Target: the HPt domain-containing protein from Sphingomonadaceae, MSGPDQKMEMLRERFHRRAASDRAEMVVALRQGDLPQLLRLAHGLAGIAAIFGYREVSVRASALEDGIERELDGTALADLGGALIAALDEVGGSSCDRRT
Starting antibody, heavy then light variable domain: VH: QVQLVQSGAEVKKPGSSVKVSCKASGGSINDDLVGWVRQAPGQGLEWVGSVIPVFDTVNYARKFQGRVTITADKSSNIAYMELTSLRFEDTAVYYCARIDLLKYLDRSENGNLGMDVWGQGTTVTVSS VL: QSALTQPPSASGSPGQSVTISCTGTYNDVGLFRYISWYQQHAGKVPKLMIFEVSKRPSGVPDRFSGSKSGNTASLTVSGLQAEDEADYYCSSFVPETPSIVFGGGTKLTVL

A model of the two together, with the target as the first chain:
């Protein structure tokens, strides 16, 4: 197995590690009502997840960004955050069957 | 530091095709987003499309769909853009440029989704 | 046709500040998008000056700053110098496609 295939596996693995770290931080930020942190995490995921084949993560990250910009209440933001966390739970599972 | 070197200037007749190459040195572009941007004389920058070589993910601007093909040869570290059915208005400088996806993933201080490395440009002149 | 609207020209005297605007839709600019600014001197390749609305790559002077309000991103060049005379392009990265949209460009003249 040479260059490009091994590099693709490394790139996906790096994204999977970032997604796991971001998920953990997002759970904490939701509990604390830390909107700046939620926005930073959502913004970063929205920018990259679709490129790695995780379109649903990007879509839900953008929805949370939009909810924060539109100043939705805490219940609505918790729902959007929960949906994003659920999409993050699918990262690293079965990439062959994942819909983005 | 990655550098991008493009193929030389081309003079083409209307109705023909052109294929521009973009060779990377000093590093790989296989896990980058490699974009193609053109600039007609006296005009602004215009997005043509992109490829992410390791995923074979291509995107074409709507204006160019049906006439452009963007590819990459991962083993040679070269990206290509081919434009067919050339018209006079396709006369432009064609740039390749890249976004460093790894640096962004690592949350590097300098990680970004901007095109931070550009080829020197390839002038394509469509003339009869 | 440019997806983002920039003024075709801007000018200022040495030492002054100039702001160049870049206006688009909510989806292309107003939503938290990855807005970049490129400088292009005549006959040269574009250079990334600003990314993620307001961040500078290493080596770009802090007199170049970026901001966004509503559907308008802005590049401010303070302490104008003769070497700042160039064309400036904004762009928005739309990761869902993925694709980039550019502004029409602004020719900055230092008087």
């Amino acid at each position: 197995m040479s260059g490009p295939d091994q590099k693709m596996e490394m790139l996906r693995e790096r994204f999977h590690r970032r997604a796991a770290s971001d998920r953990a931080e997002m759970v904490v930020a939701l509990r604390q009502g830390d909107l700046p942190q939620l926005l930073r995490l959502a913004h970063g995921l929205a920018g990259i997840a679709a490129i790695f084949g995780y379109r649903e993560v990007s879509v839900r990250a953008s929805a949370l960004e939009d909810g924060i910009e539109r100043e939705l209440d805490g219940t609505a933001l918790a729902d959007l955050g929960g949906a994003l966390i659920a999409a993050l739970d699918e990262v690293g599972g079965s990439s062959c069957d994942r819909r983005t | 530091q990655v550098q991008l070197v493009q193929s030389g200037a081309e003079v083409k007749k209307p109705g023909s095709s052109v294929k521009v190459s973009c060779k990377a040195s000093g590093g790989s572009i296989n896990d980058d987003l490699v974009g193609w941007v053109r600039q007609a004389p006296g005009q602004g920058l215009e997005w043509v499309g992109s490829v992410i070589p390791v995923f074979d993910t291509v995107n074409y601007a709507r204006k160019f769909q049906g006439r452009v093909t963007i590819t990459a040869d991962k083993s040679s570290n070269i990206a290509y853009m081919e434009l067919t059915s050339l018209r006079f208005e396709d006369t432009a400088v064609y740039y390749c440029a890249r976004i460093d996806l790894l640096k962004y993933l690592d949350r590097s201080e300098n990680g970004n989704l901007g095109m931070d490395v550009w080829g020197q440009g390839t002038t394509v002149t469509v003339s009869s | 046709q440019s997806a983002l609207t920039q003024p075709p020209s801007a000018s200022g005297s040495p030492g002054q500040s100039v702001t160049i605007s870049c206006t688009g839709t909510y989806n292309d600019v107003g939503l938290f998008r990855y807005i970049s600014w490129y400088q292009q001197h005549a006959g040269k390749v574009p250079k990334l000056m600003i990314f993620e609305v307001s961040k500078r790559p290493s080596g770009v002077p802090d007199r170049f700053s970026g901001s966004k309000s509503g559907n308008t991103a802005s590049l401010t060049v303070s302490g104008l110098q003769a070497e700042d005379e160039a064309d400036y392009y904004c762009s928005s990265f739309v990761p869902e496609t993925p694709s980039i949209v550019f502004g029409g460009g602004t020719k900055l003249t230092v008087l």

Nothing here was measured in a lab: the structures were computed, and each call of stronger or weaker binding rests on how a structure prediction model scored the interface. Residues are numbered sequentially along each chain, with H: for the antibody's heavy chain and L: for its light chain.

## Round 1: H:L105Y / H:R107L

Both substitutions fell in the third heavy-chain loop, CDR-H3, of the starting antibody. H:Leu105 lay against target Phe15, Ile48 and Phe52, and its backbone hydrogen-bonded to target Arg18. H:Arg107 formed salt bridges with target Asp22 and Glu25, although it also sat near the like charge of target Arg18.

Predicted binding was weaker, so the starting antibody remained the best design so far. The modelled antibody shifted on the target. H:Tyr105 now met target Met8, Leu11 and Phe52, while H:Leu107 rested on target Arg18 and Ile48. Leucine has no charge with which to hold the two acids, which probably hurt, but the pair cannot be separated.

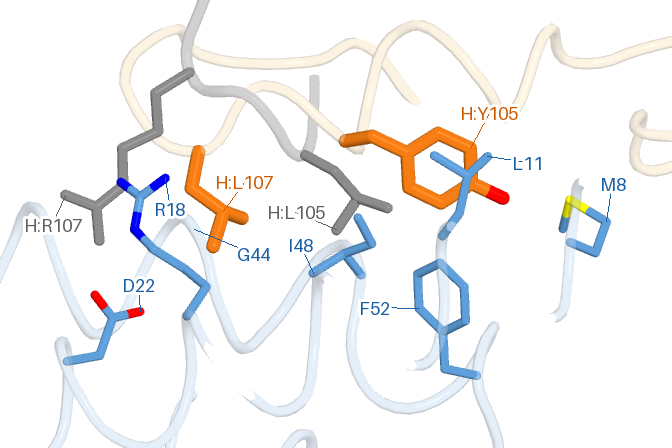
H:L105Y / H:R107L beside target Met8, Leu11, Arg18, Asp22, Gly44, Ile48 and Phe52, with the old side chains gray, the new ones orange and the target's residues blue. The close-ups each come from a single predicted structure, whose polar contacts are dashed; the discussion ignores those that don't recur across predictions.

## Round 2: H:E109P / L:R33K

H:Glu109, in CDR-H3, and L:Arg33, in the first light-chain loop, CDR-L1, both lacked a steady contact with the target.

This time predicted binding was stronger, and both substitutions were carried forward. H:Pro109 still touched nothing steadily. L:Lys33 hydrogen-bonded to target Ser62 and made salt bridges with target Glu65 and Asp66, while nearby L:Tyr26 and L:Leu31 let go of Asp66. The new pairing of opposite charges is the likelier source of the gain, though H:E109P cannot be ruled out as a contributor.

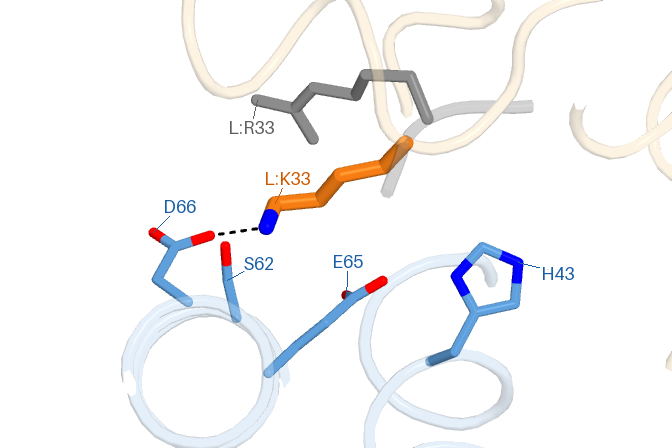
L:R33K beside target His43, Ser62, Glu65 and Asp66.

## Round 3: H:L105A / L:Y26D

In the best design so far, H:Leu105 touched target Arg14, Phe15, Arg18 and Phe52, and kept its backbone hydrogen bond to Arg18. L:Tyr26, in CDR-L1, had no steady contact.

The model called predicted binding weaker, and neither substitution was kept. H:Ala105 held on to the backbone hydrogen bond, but its side chain reached only target Phe52. L:Asp26 made no steady contact, just like the tyrosine before it. The loss probably reflects alanine's small size, which leaves less greasy surface against the target.

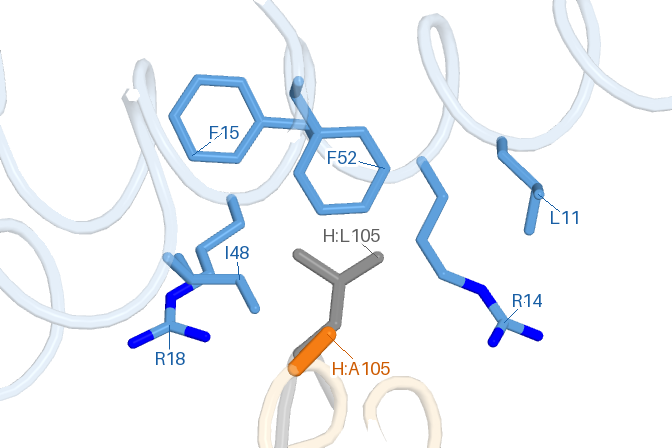
H:L105A beside target Leu11, Arg14, Phe15, Arg18, Ile48 and Phe52.

## Round 4: H:L101R / H:L113D

Here two CDR-H3 leucines were replaced by charged residues of opposite sign. H:Leu101 lay against target Ile51, and H:Leu113 against target Gly47.

Predicted binding was much weaker, and the best design so far stood. The model could not place the changed antibody with confidence, so there are no new contacts to interpret. A plausible reason is that charged groups were put where greasy ones had sat against uncharged parts of the target. Which of the two did more harm is unknown.

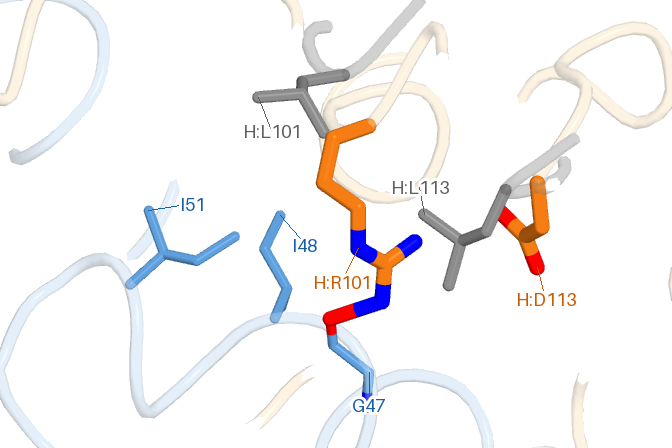
H:L101R / H:L113D beside target Gly47, Ile48 and Ile51.

## Round 5: L:Y34F / L:F93L

L:Tyr34, in CDR-L1, used its side chain to hydrogen-bond to the backbone of target His43 and Gly47, and also rested on both residues. L:Phe93, in CDR-L3, made only slight contact with target Gly47 and Ile51.

Predicted binding was roughly unchanged, so the substitutions were not adopted. L:Phe34 gave up the hydrogen bonds but still covered target His43, Ala46 and Gly47. L:Leu93 settled against target Ile51. The antibody also shifted, and H:Arg107 lost its salt bridge with target Glu25. The aromatic ring kept at L:34 may have limited the cost, although a gain at L:93 could have masked a loss.

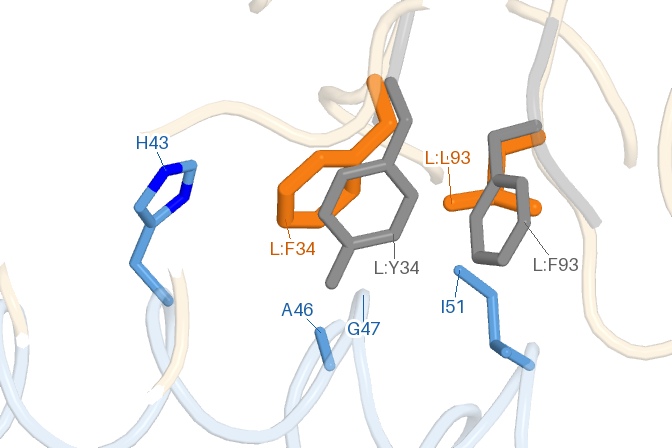
L:Y34F / L:F93L beside target His43, Ala46, Gly47 and Ile51.

## Round 6: H:L102I / L:I35L

Both substitutions swapped one greasy side chain for another of the same size. H:Leu102, in CDR-H3, touched target Leu11 and Arg14. L:Ile35, in CDR-L1, had no steady contact.

Predicted binding was stronger, and both changes joined the best design so far. H:Ile102 met the same two target residues, and L:Leu35 still met none. Elsewhere, H:Phe55 gained contact with target Arg12, while H:Val54 lost Leu11. These contacts do not explain the improvement, nor do they show which substitution brought it.

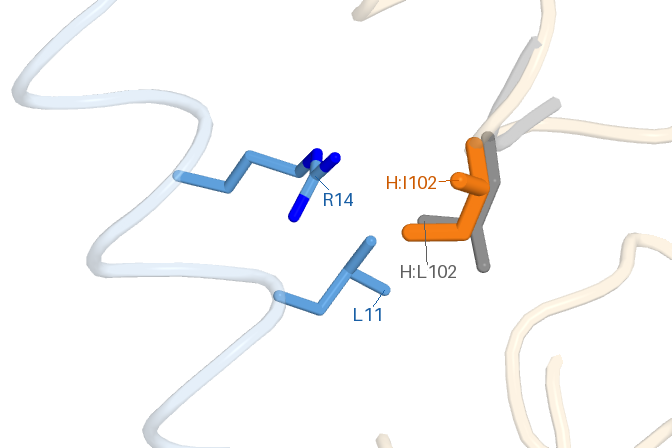
H:L102I beside target Leu11 and Arg14.

## Round 7: H:F55Q / L:Y34L

H:Phe55, in CDR-H2, covered target Met8, Leu11, Arg12 and Phe52. L:Tyr34 kept its hydrogen bonds to the backbone of target His43 and Gly47, and lay against those two and Ala46.

The result was weaker predicted binding, and the best design so far stayed in place. H:Gln55 touched only target Met8, and L:Leu34 only Gly47. The antibody shifted, and H:Leu105 lost its backbone hydrogen bond to target Arg18. Both new side chains lack an aromatic ring, which may explain the thinner coverage, but the two effects cannot be told apart.

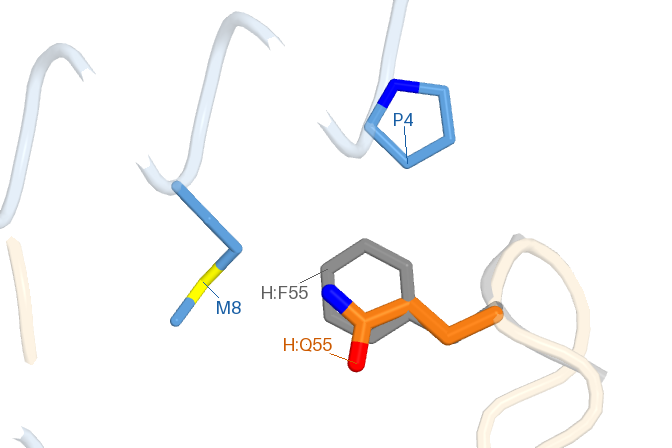
H:F55Q beside target Pro4 and Met8.

## Round 8: H:Y104K / L:E96S

H:Tyr104, in CDR-H3, hydrogen-bonded through its side chain to the backbone of target Gly44 and rested on Gly44 and Ile48. L:Glu96, in CDR-L3, only grazed target Ala50 and Arg55.

Predicted binding was much weaker, and the pair was dropped. H:Lys104 kept target Ile48 and gained a backbone hydrogen bond to target Arg18, but lost its contacts with Gly44. L:Ser96 grazed the same two residues as before. The likelier problem is the loss of tyrosine's aromatic ring at H:104.

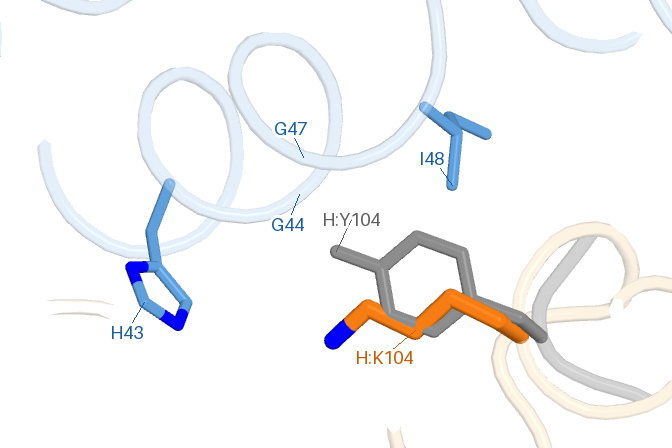
H:Y104K beside target His43, Gly44, Gly47 and Ile48.

## Round 9: H:L105K / L:K33V

H:Leu105 again touched target Phe15, Ile48 and Phe52, with its backbone bonded to Arg18. L:Lys33 held its salt bridges with target Glu65 and Asp66.

Much weaker predicted binding followed, with no confident placement of the antibody, so the best design so far was unchanged. No new contacts can be read. Lysine puts a positive charge among greasy target residues and near Arg18, a likely handicap. Valine, for its part, cannot form salt bridges, so either substitution could have contributed.

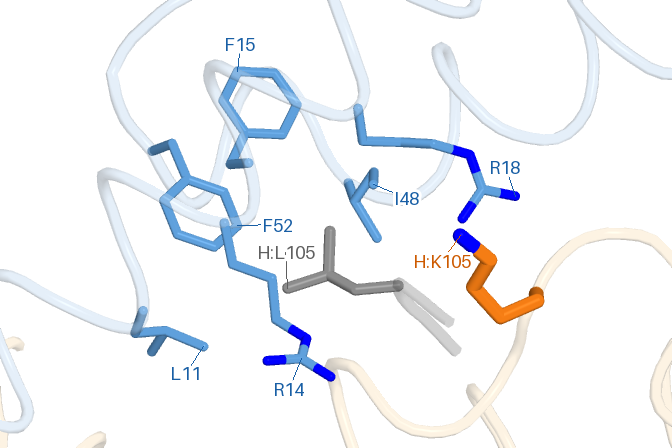
H:L105K beside target Leu11, Arg14, Phe15, Arg18, Ile48 and Phe52.

## Round 10: H:Y104T / L:P95N

H:Tyr104 bonded to the backbone of target Gly44 and covered Gly44 and Ile48, as before. L:Pro95, in CDR-L3, sat against target Gly47.

The model again predicted much weaker binding, and neither change was kept. H:Thr104 retained target Ile48 and made a backbone hydrogen bond to Arg18, but it lost Gly44. L:Asn95 made only loose contacts, among them target Ala46, Ala50 and Ser62. Threonine is smaller than tyrosine and has no ring, which may account for part of the loss; the share due to L:P95N is unknown.

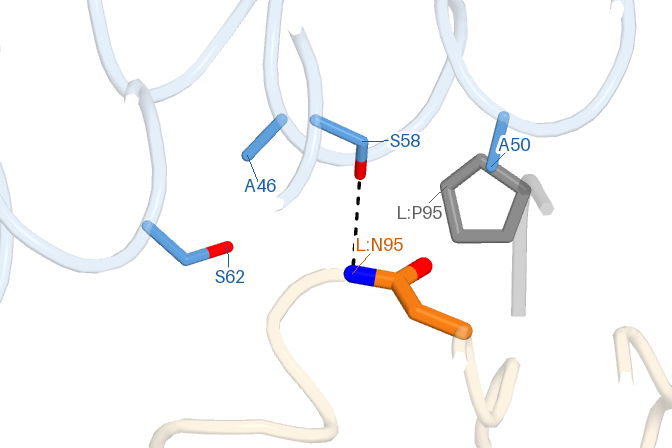
L:P95N beside target Ala46, Ala50, Ser58 and Ser62.

## Round 11: H:R107Q / H:L113E

H:Arg107 formed salt bridges with target Asp22 and Glu25 while lying against Arg18, a residue of like charge. H:Leu113 touched target Gly47.

Predicted binding was much weaker, and the best design so far held. Neither H:Gln107 nor H:Glu113 made a steady contact. Glutamine is polar but uncharged, so it could not replace the salt bridges. That probably mattered, but the loss of the greasy contact at H:113 came in the same round.

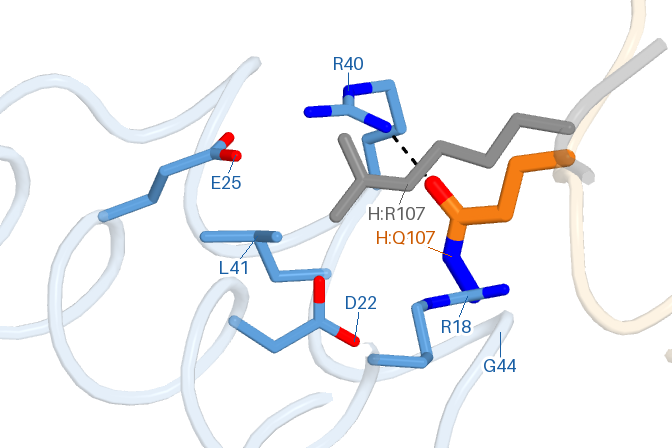
H:R107Q beside target Arg18, Asp22, Glu25, Arg40, Leu41 and Gly44.

## Round 12: H:N30K / H:L113I

H:Asn30, in CDR-H1, had no steady contact. H:Leu113 rested on target Gly47.

Even with a greasy residue still at H:113, predicted binding was much weaker, and both substitutions were discarded. H:Ile113 made only slight contact with target Gly47 and Ile48. H:Lys30 came to lie against target Lys7, and those two like charges may repel. The round does not show which change was responsible.

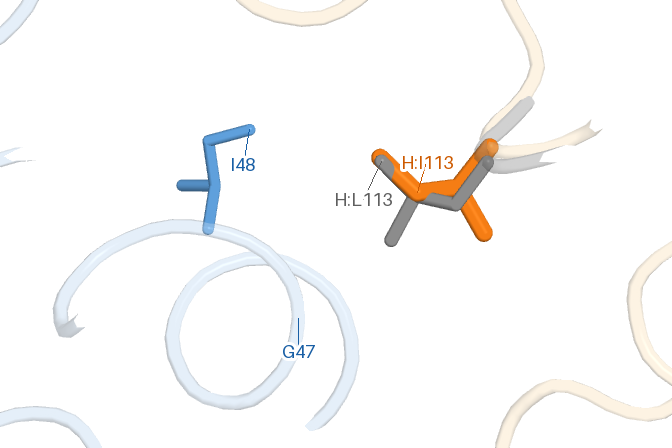
H:L113I beside target Gly47 and Ile48.

## Round 13: H:Y104K / H:D106E

H:Tyr104 had its usual contacts with target Gly44 and Ile48. H:Asp106, also in CDR-H3, made a salt bridge with target Arg14.

Predicted binding was much weaker, leaving the best design so far as it was. H:Glu106 preserved the salt bridge, as its matching charge would allow. H:Lys104 lost target Gly44 again, keeping Ile48 and a backbone hydrogen bond to Arg18. Suspicion therefore falls more on H:104 than on H:106, without proof.

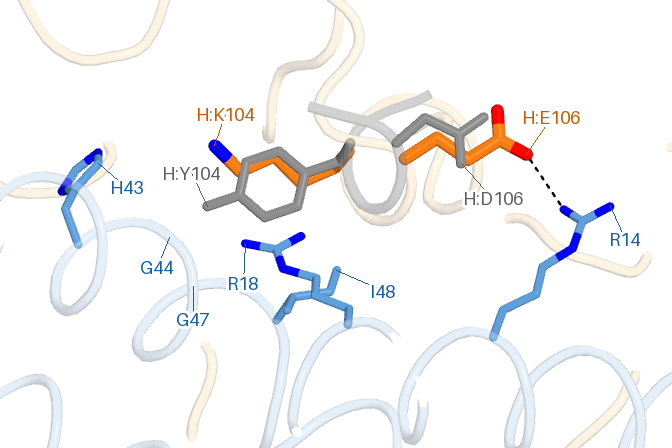
H:Y104K / H:D106E beside target Arg14, Arg18, His43, Gly44, Gly47 and Ile48.

## Round 14: H:N30Q / H:F55W

H:Asn30 touched nothing steadily. H:Phe55 covered target Met8, Leu11, Arg12 and Phe52.

Predicted binding was about the same, so the substitutions were not carried forward. H:Gln30 also lacked a steady contact. H:Trp55 kept target Leu11 and Phe52 and added Ile51, but gave up Met8 and Arg12. Another large aromatic side chain seems able to do a similar job here.

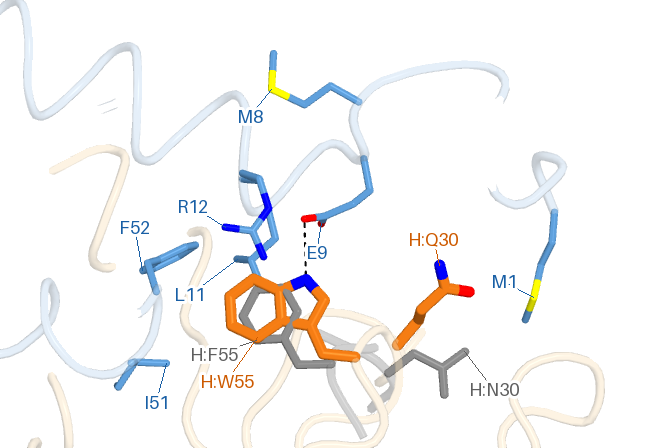
H:N30Q / H:F55W beside target Met1, Met8, Glu9, Leu11, Arg12, Ile51 and Phe52.

## Round 15: H:Y104R / H:L105I

These neighbors in CDR-H3 were changed together. H:Tyr104 held target Gly44 and Ile48; H:Leu105 held Phe15, Ile48 and Phe52, plus the backbone hydrogen bond to Arg18.

Predicted binding was much weaker, and the best design so far remained. H:Arg104 kept target Ile48 but not Gly44, and its backbone now bonded to Arg18. H:Ile105 touched target Leu11, Arg14 and Phe52, losing Phe15 and Ile48. Arginine lacks tyrosine's aromatic ring, a probable part of the cost, though H:L105I may have added to it.

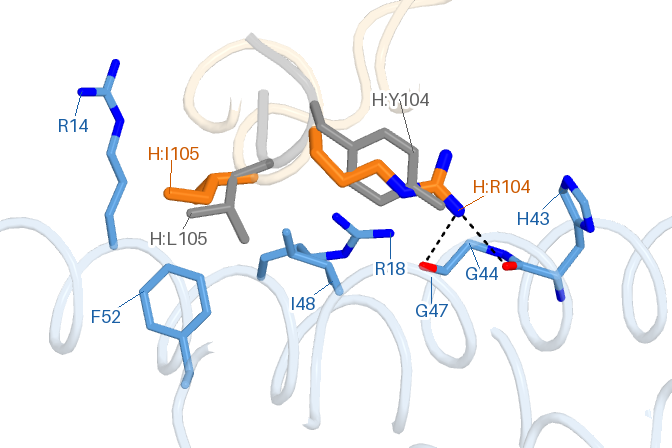
H:Y104R / H:L105I beside target Arg14, Arg18, His43, Gly44, Gly47, Ile48 and Phe52.

## Round 16: L:Y34D / L:F93V

L:Tyr34 bonded to the backbone of target His43 and Gly47 and covered both, along with Ala46. L:Phe93 rested on target Ile51.

Predicted binding was much weaker, and neither substitution was retained. L:Asp34 only grazed target His43, whereas L:Val93 still met Ile51. The antibody shifted, and L:Glu52 lost its hydrogen bond to target His43. Aspartate is small and charged, with no ring to cover this surface, which probably accounts for much of the loss.

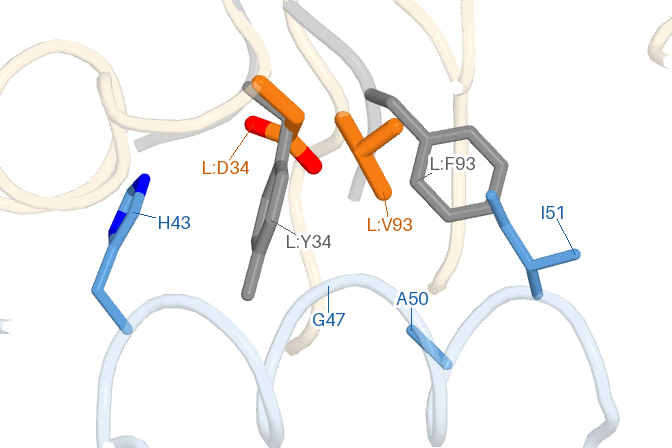
L:Y34D / L:F93V beside target His43, Gly47, Ala50 and Ile51.

## Round 17: H:L105Y / H:L113V

H:Leu105 had its contacts with target Phe15, Ile48 and Phe52 and its backbone bond to Arg18. H:Leu113 lay against Gly47.

Predicted binding was much weaker, and the best design so far was kept. The antibody had no confident placement, so the contacts cannot explain the result. Tyrosine's bulk and polarity may suit the H:105 site poorly, but the blame cannot be divided.

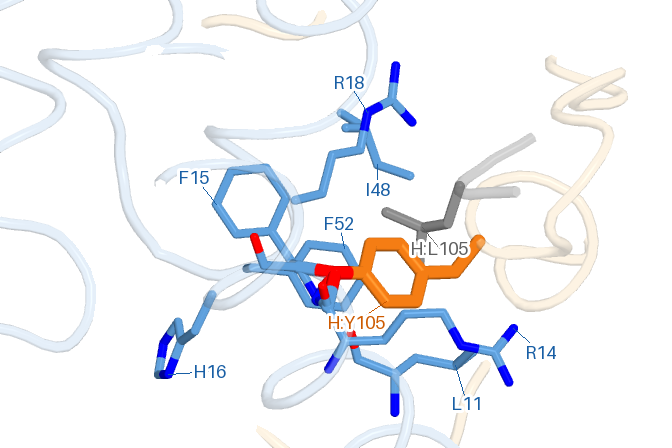
H:L105Y beside target Leu11, Arg14, Phe15, His16, Arg18, Ile48 and Phe52.

## The final design

The overall best carries H:L102I / H:E109P / L:R33K / L:I35L, and its predicted binding is much stronger than that of the starting antibody.

Final design: VH: QVQLVQSGAEVKKPGSSVKVSCKASGGSINDDLVGWVRQAPGQGLEWVGSVIPVFDTVNYARKFQGRVTITADKSSNIAYMELTSLRFEDTAVYYCARIDLIKYLDRSPNGNLGMDVWGQGTTVTVSS VL: QSALTQPPSASGSPGQSVTISCTGTYNDVGLFKYLSWYQQHAGKVPKLMIFEVSKRPSGVPDRFSGSKSGNTASLTVSGLQAEDEADYYCSSFVPETPSIVFGGGTKLTVL

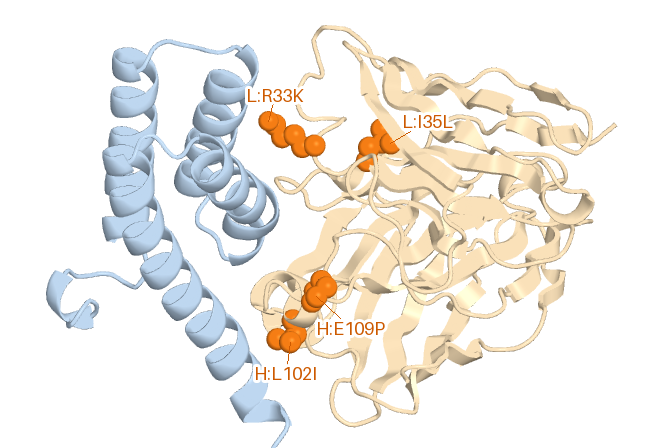
The whole final complex, with the target pale blue, the antibody pale orange and the side chains that differ from the start shown as orange spheres.

## What this target wants from a binder

The predictions favor a greasy, closely fitted CDR-H3 flanked by well-placed charges. Leucine at H:105 was never bettered: tyrosine, alanine, lysine and isoleucine all came with weaker predicted binding. Leucine at H:113 also outlasted acids, isoleucine and valine, though always with a second change present. At H:104, keep tyrosine; lysine, threonine and arginine all lost target Gly44.

Aromatic side chains look best at H:55, where tryptophan was tolerated, and at L:34, where phenylalanine was. Leucine and aspartate did worse at L:34, as did glutamine at H:55, each in a paired test.

Charge should match the target's. Arginine at H:107 faces target Asp22 and Glu25, lysine at L:33 faces Glu65 and Asp66, and an acid at H:106 faces Arg14. Avoid placing charges at H:101, H:105 or H:113, where the target offers mainly greasy or uncharged surface. The benefits seen with H:L102I, L:I35L and H:E109P are less instructive, because the contacts do not explain them.